# Side-chain replacements in a minibinder against an Alistipes CRISPR-associated protein

The target was a CRISPR-associated protein from unclassified Alistipes.

Target sequence: MLINFSNHPLEQWGPRQRQEAVTRWGAIEDMAFPAIDPTWSREELLPLVETCFEQCRDRAEQYGCEVAFHIMGESVFCFHLIGRLMKAGYTVVASTTVRDVAYRTDGLKLSQFEFIRFREY

Starting binder sequence: GEYFPDLSEQELRDAFFNLFGAPFPPLSRLGGDFWLAERRLDNGNIRVLAIRRNDDGTYHAYAFEIPDADLSDDEVEELAREKLAQV

Predicted complex (target, then binder):
């Protein structure tokens, strides 16, 4: 089971990304990524990190199978959450992508985006 | 903005031409699974078309305009993904 706790909901994933996740973890489920208040200090952020860690752990224990977390989002929040999850023994991954400008003419730019891999922390 | 569900490749090419007045390269010759077209308009807005491939080989696309703000390439990508996910 891969739990997608990121600012990229599954509906935005291309078929290759979804297929690779299903091949590796069997199934994928979304977990809503919280809004991070940009005015918060670290001290104000940490209670949310703790709440989200408990939600991740409770979700993982619910499945009764091996669970990994896909985490991408606001950098400081994700740093703390990933650290907590790894210390608890969970596998945490992120997605890597390549962005290329496929075509540019007369002020028109077309970019293409390709999922490359899941990378473990 | 304008939503284009379940387009064939030809329907996507037609929509692109209608929006931008320019030919679209065949998607079979492009890499990736998500595409973003951007053009600055005469009124200063940026016209955006976000495109993804569905599992059945059709395409979802969403066209919208944003003001000419100092948005980074990453910020435009994230906005486009969010808008496309909401349809």
């Amino acid at each position: 089971m891969l739990i997608n706790f990121s600012n990229h909901p599954l509906e935005q994933w291309g078929p290759r990304q979804r297929q690779e996740a299903v091949t590796r973890w069997g199934a994928i489920e979304d977990m809503a990524f919280p809004a991070i208040d940009p005015t918060w200090s670290r001290e104000e952020l940490l209670p949310l990190v703790e709440t989200c860690f408990e939600q991740c752990r409770d979700r993982a224990e619910q499945y009764g199978c091996e669970v990994a977390f896909h985490i991408m989002g606001e950098s400081v929040f994700c740093f703390h959450l990933i650290g907590r999850l790894m210390k608890a023994g969970y596998t945490v991954v992120a997605s890597t992508t390549v962005r290329d400008v496929a075509y540019r003419t007369d002020g028109l730019k077309l970019s293409q985006f390709e999922f490359i891999r899941f990378r473990e922390y | 903005g304008e939503y284009f569900p379940d387009l064939s490749e030809q329907e996507l090419r037609d929509a692109f031409f209608n929006l931008f007045g320019a030919p679209f390269p065949p998607l079979s010759r492009l890499g990736g699974d998500f595409w973003l077209a951007e053009r600055r308009l005469d009124n200063g807005n940026i016209r955006v078309l976000a495109i993804r491939r569905n599992d059945d080989g059709t395409y979802h696309a969403y066209a919208f305009e944003i003001p000419d703000a100092d948005l980074s390439d990453d910020e435009v990508e994230e906005l486009a993904r969010e808008k496309l996910a909401q349809v």

All structures and outcomes described here were predicted computationally and have not been verified by measurement.

## F34→W

For the F34→W variant, the predicted strength of binding stayed about the same. Binder position 34, in strand 2, formed a backbone hydrogen bond with target F113 and rested against that residue with either aromatic ring. Binder D33 gained a hydrogen bond to the backbone of target F115, while binder E78 lost one to target H8, possibly an even exchange. The starting design remained the parent sequence.

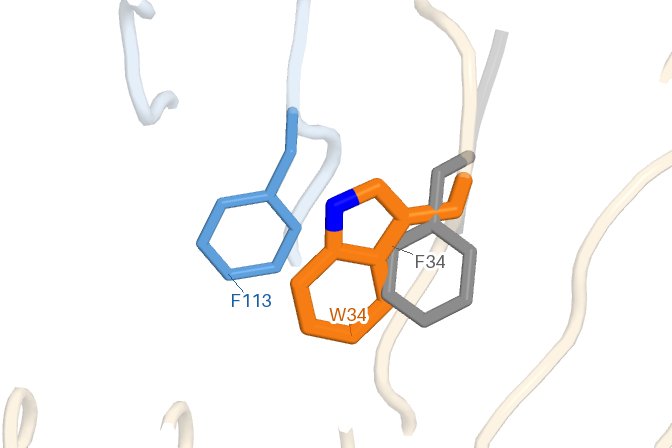
F34→W beside target F113, with the old side chain in gray, the new one in orange and target residues in blue. These views use one predicted model apiece and draw its polar contacts as dashes; the text follows the consensus of the predictions, so the two can differ.

## F20→Y/G32→I

Variant F20→Y/G32→I, modelled against the target, showed a gain in affinity. In binder helix 1, tyrosine lay against target L108 as phenylalanine had. Binder loop residue G32 had only grazed target F113 and E114, whereas isoleucine settled against target Q112 and E114, and binder R29 formed a salt bridge with the latter. The added packing was a plausible cause, although this candidate did not separate the replacements. Both were carried forward.

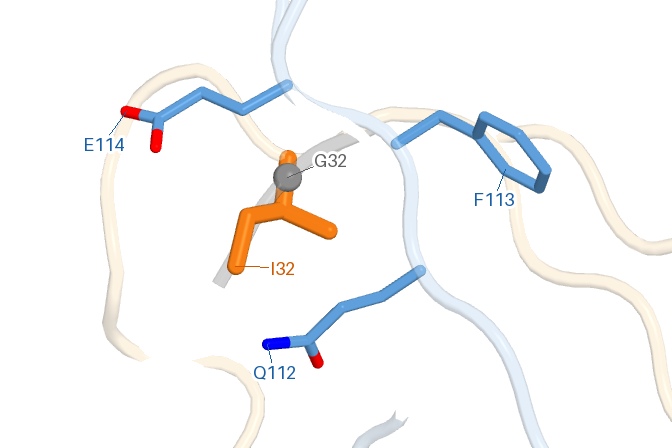
G32→I with target Q112, F113 and E114.

## F34→W in the Y20/I32 background

If F34→W were made in this new parent sequence, binding would be expected to suffer severely. Tryptophan again preserved the contacts with target F113, and binder D33 again reached the backbone of target F115, but binder I32 lost its contact with target E114. The larger ring may have disturbed the neighboring loop, making a previously neutral replacement costly. It was not retained.

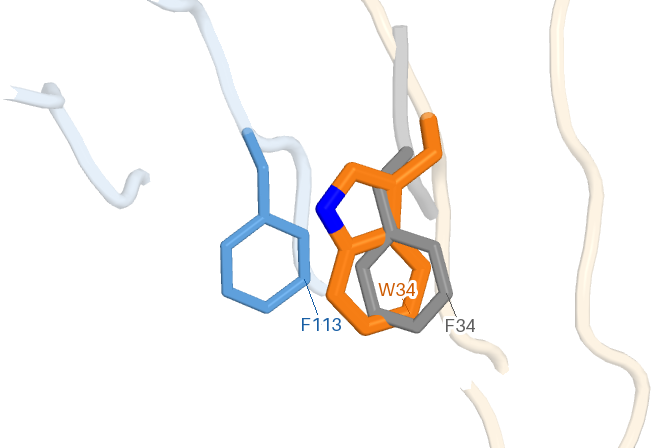
F34→W next to target F113.

## I32→G/D73→Y

For the I32→G/D73→Y variant, the computed strength of binding shrank. Glycine gave up the packing against target Q112 and E114, and the salt bridge from binder R29 disappeared. In binder helix 2, D73 had paired with the positive charge of target K109, whereas the neutral tyrosine leaned on target R99. Either loss could have contributed, and the parent sequence was kept.

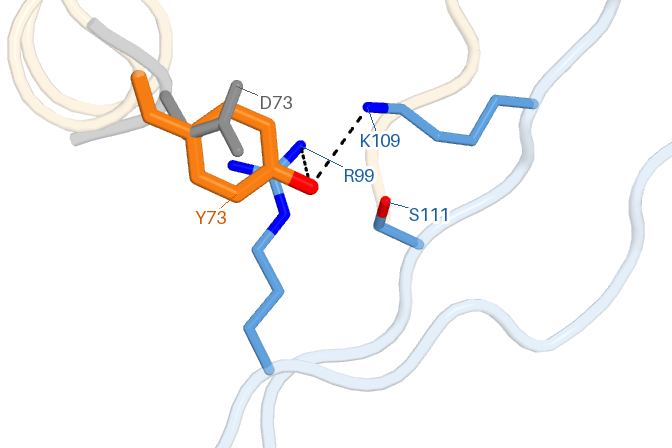
D73→Y with target R99, K109 and S111, the old binder superimposed on the new pose.

## F34→W/L36→I

Variant F34→W/L36→I, assessed against the target, gave a predicted loss in affinity. These strand 2 positions kept their backbone hydrogen bonds to target F113 and S111, respectively, and isoleucine added a contact with F113. Binder E78 lost its hydrogen bond to target H8, but the contacts otherwise offered little explanation. The candidate was set aside.

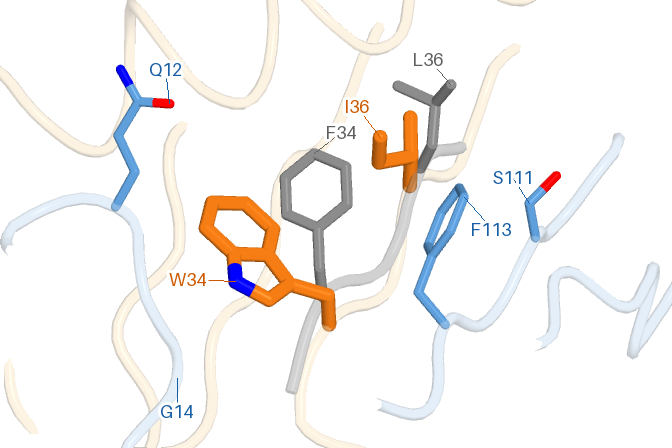
F34→W/L36→I with target Q12, G14, S111 and F113.

## Y20→L/W35→Q/A37→Q

With Y20→L/W35→Q/A37→Q, binding was predicted to be greatly compromised. Leucine scarcely reached target L108, where tyrosine had rested, and binder F16 lost contact with target L108 and L110. In strand 2, binder Q35 still met target L110 and Q112, while position 37 remained marginal. Removing the aromatic rings probably left the target leucines less well covered, although no single replacement could be blamed. None was kept.

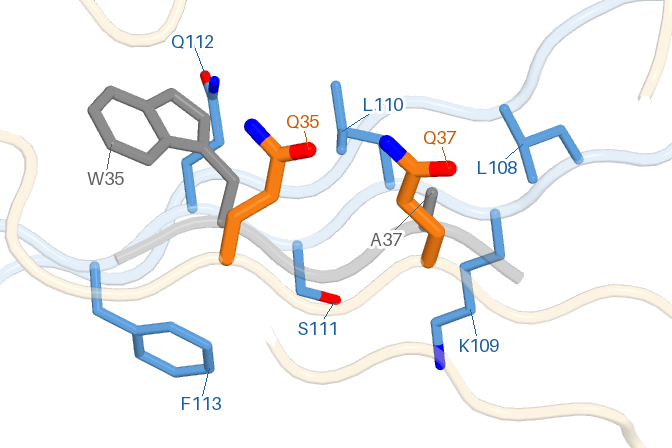
W35→Q/A37→Q alongside target residues L108 to F113.

## R29→Y/A85→P

For the R29→Y/A85→P variant, the modelled strength of binding fell sharply. Tyrosine in the binder loop forfeited the salt bridge to target E114 and only brushed target Q112. In helix 2, proline touched target E11 where alanine had touched target Q12. The lost charge pair and the tendency of proline to disrupt helices were both plausible causes. The parent sequence was unchanged.

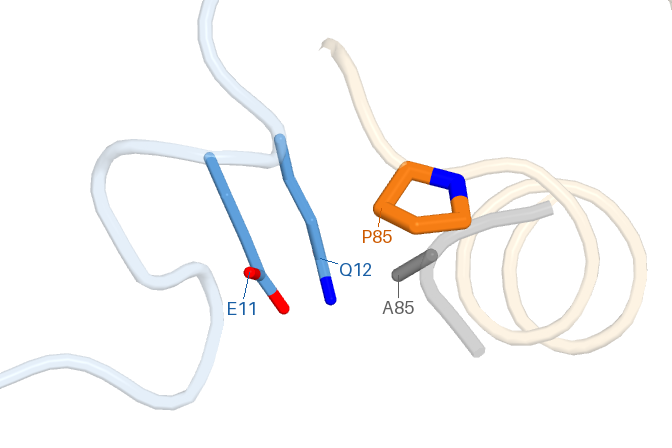
A85→P near target E11 and Q12.

## F34→W/L36→I/Q86→M

Variant F34→W/L36→I/Q86→M showed a loss in computed affinity for the target. Binder strand 2 stayed paired with target S111 and F113, and isoleucine again added a contact with F113. Binder position 86, in helix 2, made no lasting contact as either glutamine or methionine. The contacts did not explain the decline, and the candidate was dropped.

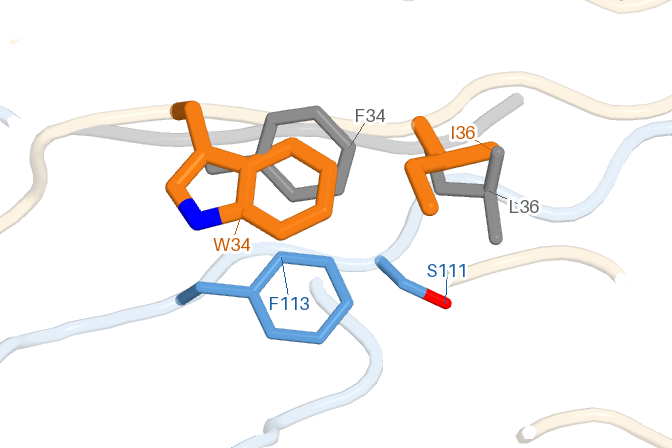
F34→W/L36→I with target S111 and F113.

## G31→T/F34→W/Q86→M

If G31→T/F34→W/Q86→M were made, binding would be expected to improve. Binder loop residue G31 had formed a backbone hydrogen bond with target F115. Threonine instead lay against target R16 and E114 and hydrogen-bonded to both, while binder D33 gained a salt bridge with R16 and a hydrogen bond to the F115 backbone. Binder W34 kept the contacts with target F113, and M86 stayed out of the interface.

Since W34 and M86 also occurred in the preceding candidate, the small, polar threonine was the likeliest contributor, though it was never tested alone. All three replacements entered the parent sequence.

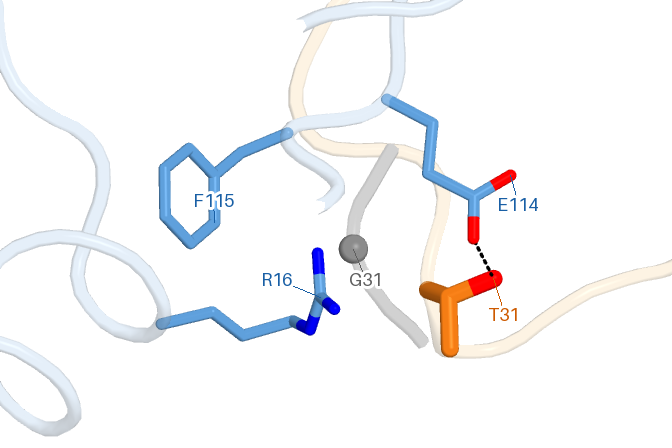
G31→T with target R16, E114 and F115.

## D55→L

For the D55→L variant, the predicted strength of binding grew. This binder loop position rested against P15, in a target helix, both before and after the replacement. The nonpolar proline ring offers a carboxylate no partner, so leucine probably suited that surface better and cost less to remove from water. L55 was carried forward.

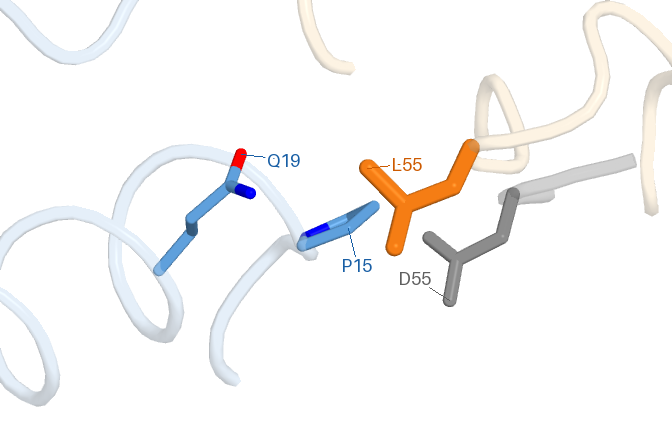
D55→L near target P15 and Q19.

## L36→I

Variant L36→I, modelled against the target, showed essentially no change in affinity. Both isomers made the backbone hydrogen bond to target S111 and lay against target F113, suggesting that either shape fitted in this background. New contacts elsewhere, including a salt bridge from binder R29 to target D100, brought no evident benefit. The parent sequence kept L36.

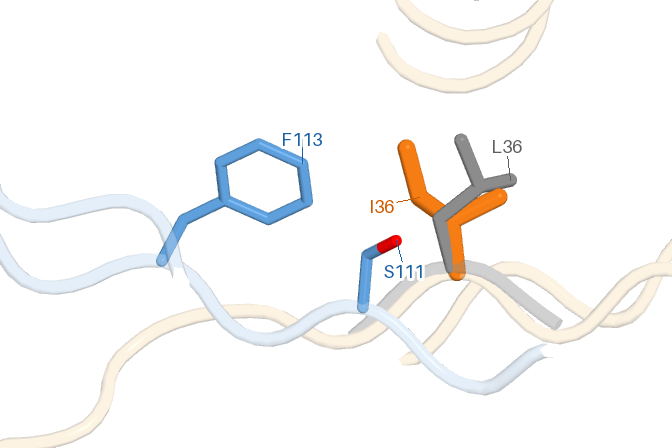
L36→I beside target S111 and F113.

## Y20→F/I32→G

Were Y20→F/I32→G introduced, restoring both starting residues, predicted binding would be severely weakened. Phenylalanine preserved the contact with target L108, but glycine could not pack against target Q112 as isoleucine had. Binder T31 moved from target R16 to Q112, and binder R29 lost its salt bridge to target E114. These changes pointed toward the loop, without excluding an effect at position 20. Neither reversion was adopted.

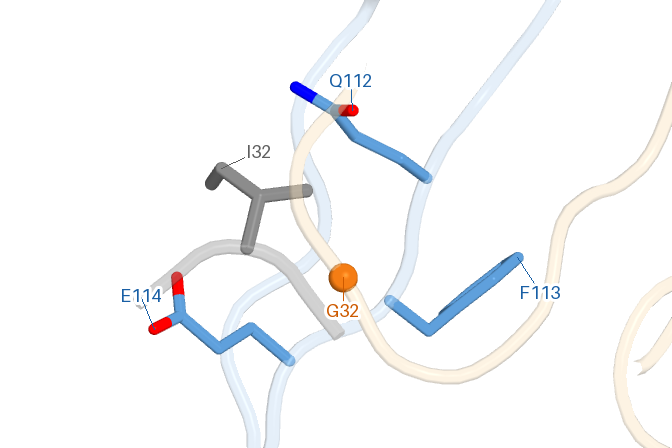
I32→G with target Q112, F113 and E114.

## I32→G/L36→I

For the I32→G/L36→I variant, the computed strength of binding dropped steeply. Binder I36 reproduced the contacts of leucine with target S111 and F113, while G32 exchanged packing against target Q112 for a backbone hydrogen bond. Binder R29 and T31 again let go of target E114 and R16, respectively. As L36→I alone had been neutral, glycine was the more probable cause. The candidate was discarded.

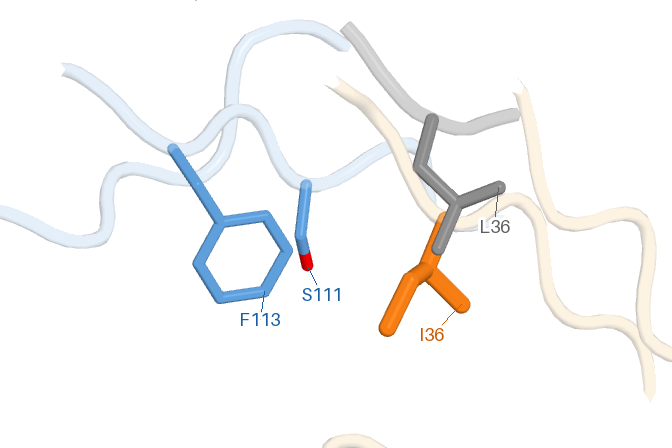
L36→I with target S111 and F113.

## W35→I

Variant W35→I, evaluated against the target, gave a predicted loss in affinity. The broad tryptophan ring in binder strand 2 had spanned target L110 and Q112, whereas isoleucine reached only Q112. Binder F24 also lost contact with L110, suggesting that this patch needed side-chain size as well as hydrophobicity. W35 was retained.

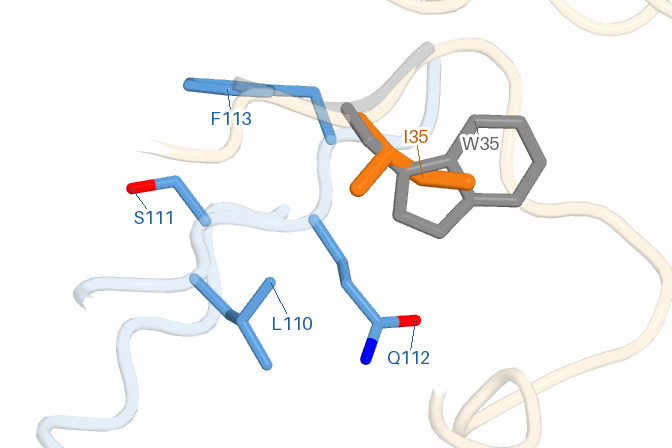
W35→I opposite target L110, S111, Q112 and F113.

## F24→K/R52→P/E82→D

If F24→K/R52→P/E82→D were made, binding would be expected to weaken. Binder loop residue F24 had covered target L110, but lysine found no stable partner. In strand 3, proline met target Q12 where arginine had skimmed target P15. In helix 2, aspartate hydrogen-bonded to target N7 where glutamate had grazed Q12. The binder also shifted on the target. Lost hydrophobic contact or a strand distorted by proline could have been responsible, and the parent sequence stood.

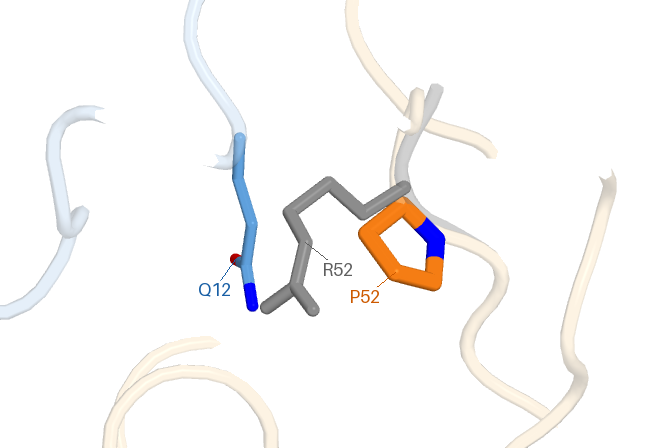
R52→P near target Q12, with the old binder overlaid on the new pose.

## W35→I/L36→I

For the W35→I/L36→I variant, the modelled strength of binding declined. Binder I35 made only glancing contact with target L110, S111 and Q112, and binder F24 again left L110. Position 36 kept its contacts with target S111 and F113. The resemblance to W35→I alone suggested that the missing ring was the main cost. Neither replacement was kept.

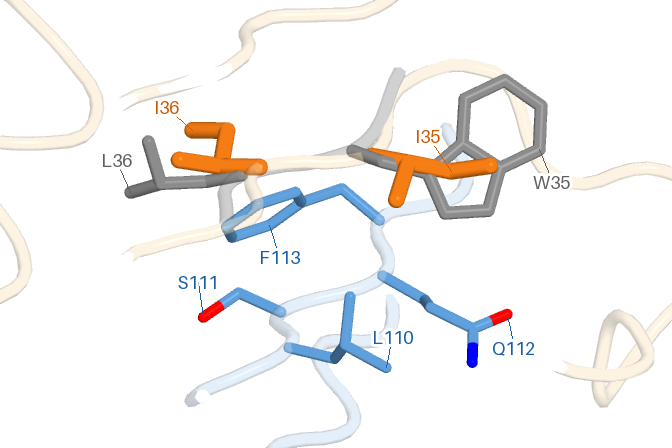
W35→I/L36→I alongside target residues L110 to F113.

## P23→D/I32→G

Variant P23→D/I32→G showed a large loss in predicted affinity. Binder loop residue P23 had hardly engaged target Y103, and aspartate made a backbone hydrogen bond to target R104. Glycine again traded packing against target Q112 for a backbone hydrogen bond, while the bonds from binder R29 to target E114 and binder T31 to target R16 disappeared. The new hydrogen bonds apparently could not offset the loop rearrangement, and the candidate was not adopted.

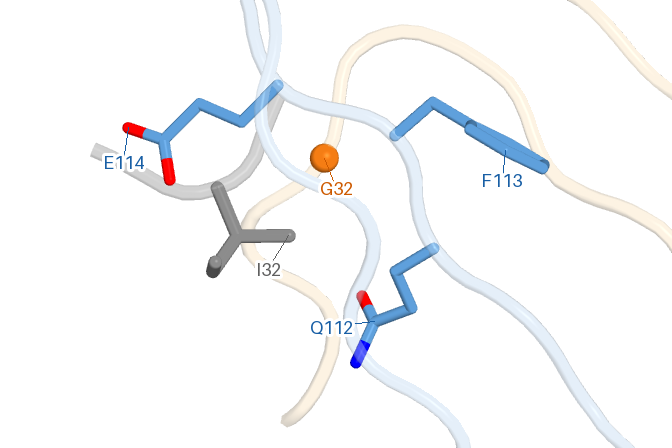
I32→G near target Q112, F113 and E114.

## I32→G

With I32→G alone, binding was predicted to be severely compromised. Packing against target Q112 dwindled to a light touch, binder R29 lost its salt bridge to target E114, and binder T31 left target R16. This replacement was thus sufficient for a large predicted loss, consistent with every earlier candidate that restored G32. Isoleucine probably both covered Q112 and restrained the loop, positioning its neighbors in a way that flexible glycine could not. I32 was retained.

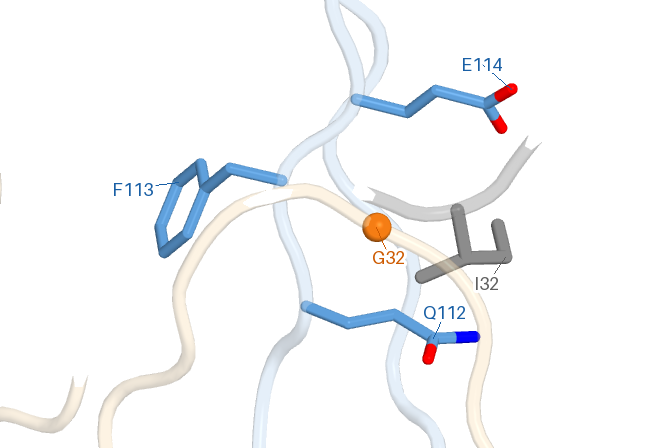
I32→G beside target Q112, F113 and E114.

## F20→Y/G31→T/G32→I/F34→W/D55→L/Q86→M

The best design overall was the parent sequence established by D55→L. It was predicted to bind far better than the starting design, and its interface was modelled with confidence.

Final binder sequence: GEYFPDLSEQELRDAFFNLYGAPFPPLSRLTIDWWLAERRLDNGNIRVLAIRRNLDGTYHAYAFEIPDADLSDDEVEELAREKLAMV

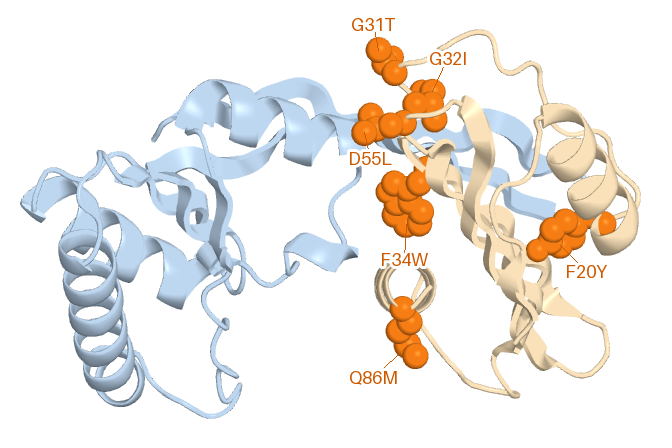
The final complex, with the target in pale blue, the binder in pale orange and side chains that differ from the start as orange spheres.

The predictions favored a binder whose strand 2 paired, through the backbones of residues 33, 34, 36 and 38, with target K109, S111 and F113. Around this pairing, they favored aromatic side chains at binder positions 16, 20, 24 and 35 over target L108 and L110, with the most direct evidence for W35. Binder position 36 accepted leucine or isoleucine in the final background, whereas the effect of W34 depended on context and M86 had no evident role.

In the binder loops, the preferred combination was isoleucine at 32 against target Q112, arginine at 29 and threonine at 31 toward target E114, and leucine at 55 on target P15. Acidic binder residues complemented the basic ones of the target, with D33 meeting R16, D73 meeting K109, and D74 and E77 meeting R99.

The predictions most clearly disfavored glycine at binder position 32, followed by a smaller side chain at 35. Candidates that removed the charge at 29 or 73, removed the ring at 20 or 24, or placed proline in a helix or strand also fared worse, although those changes were examined only alongside others.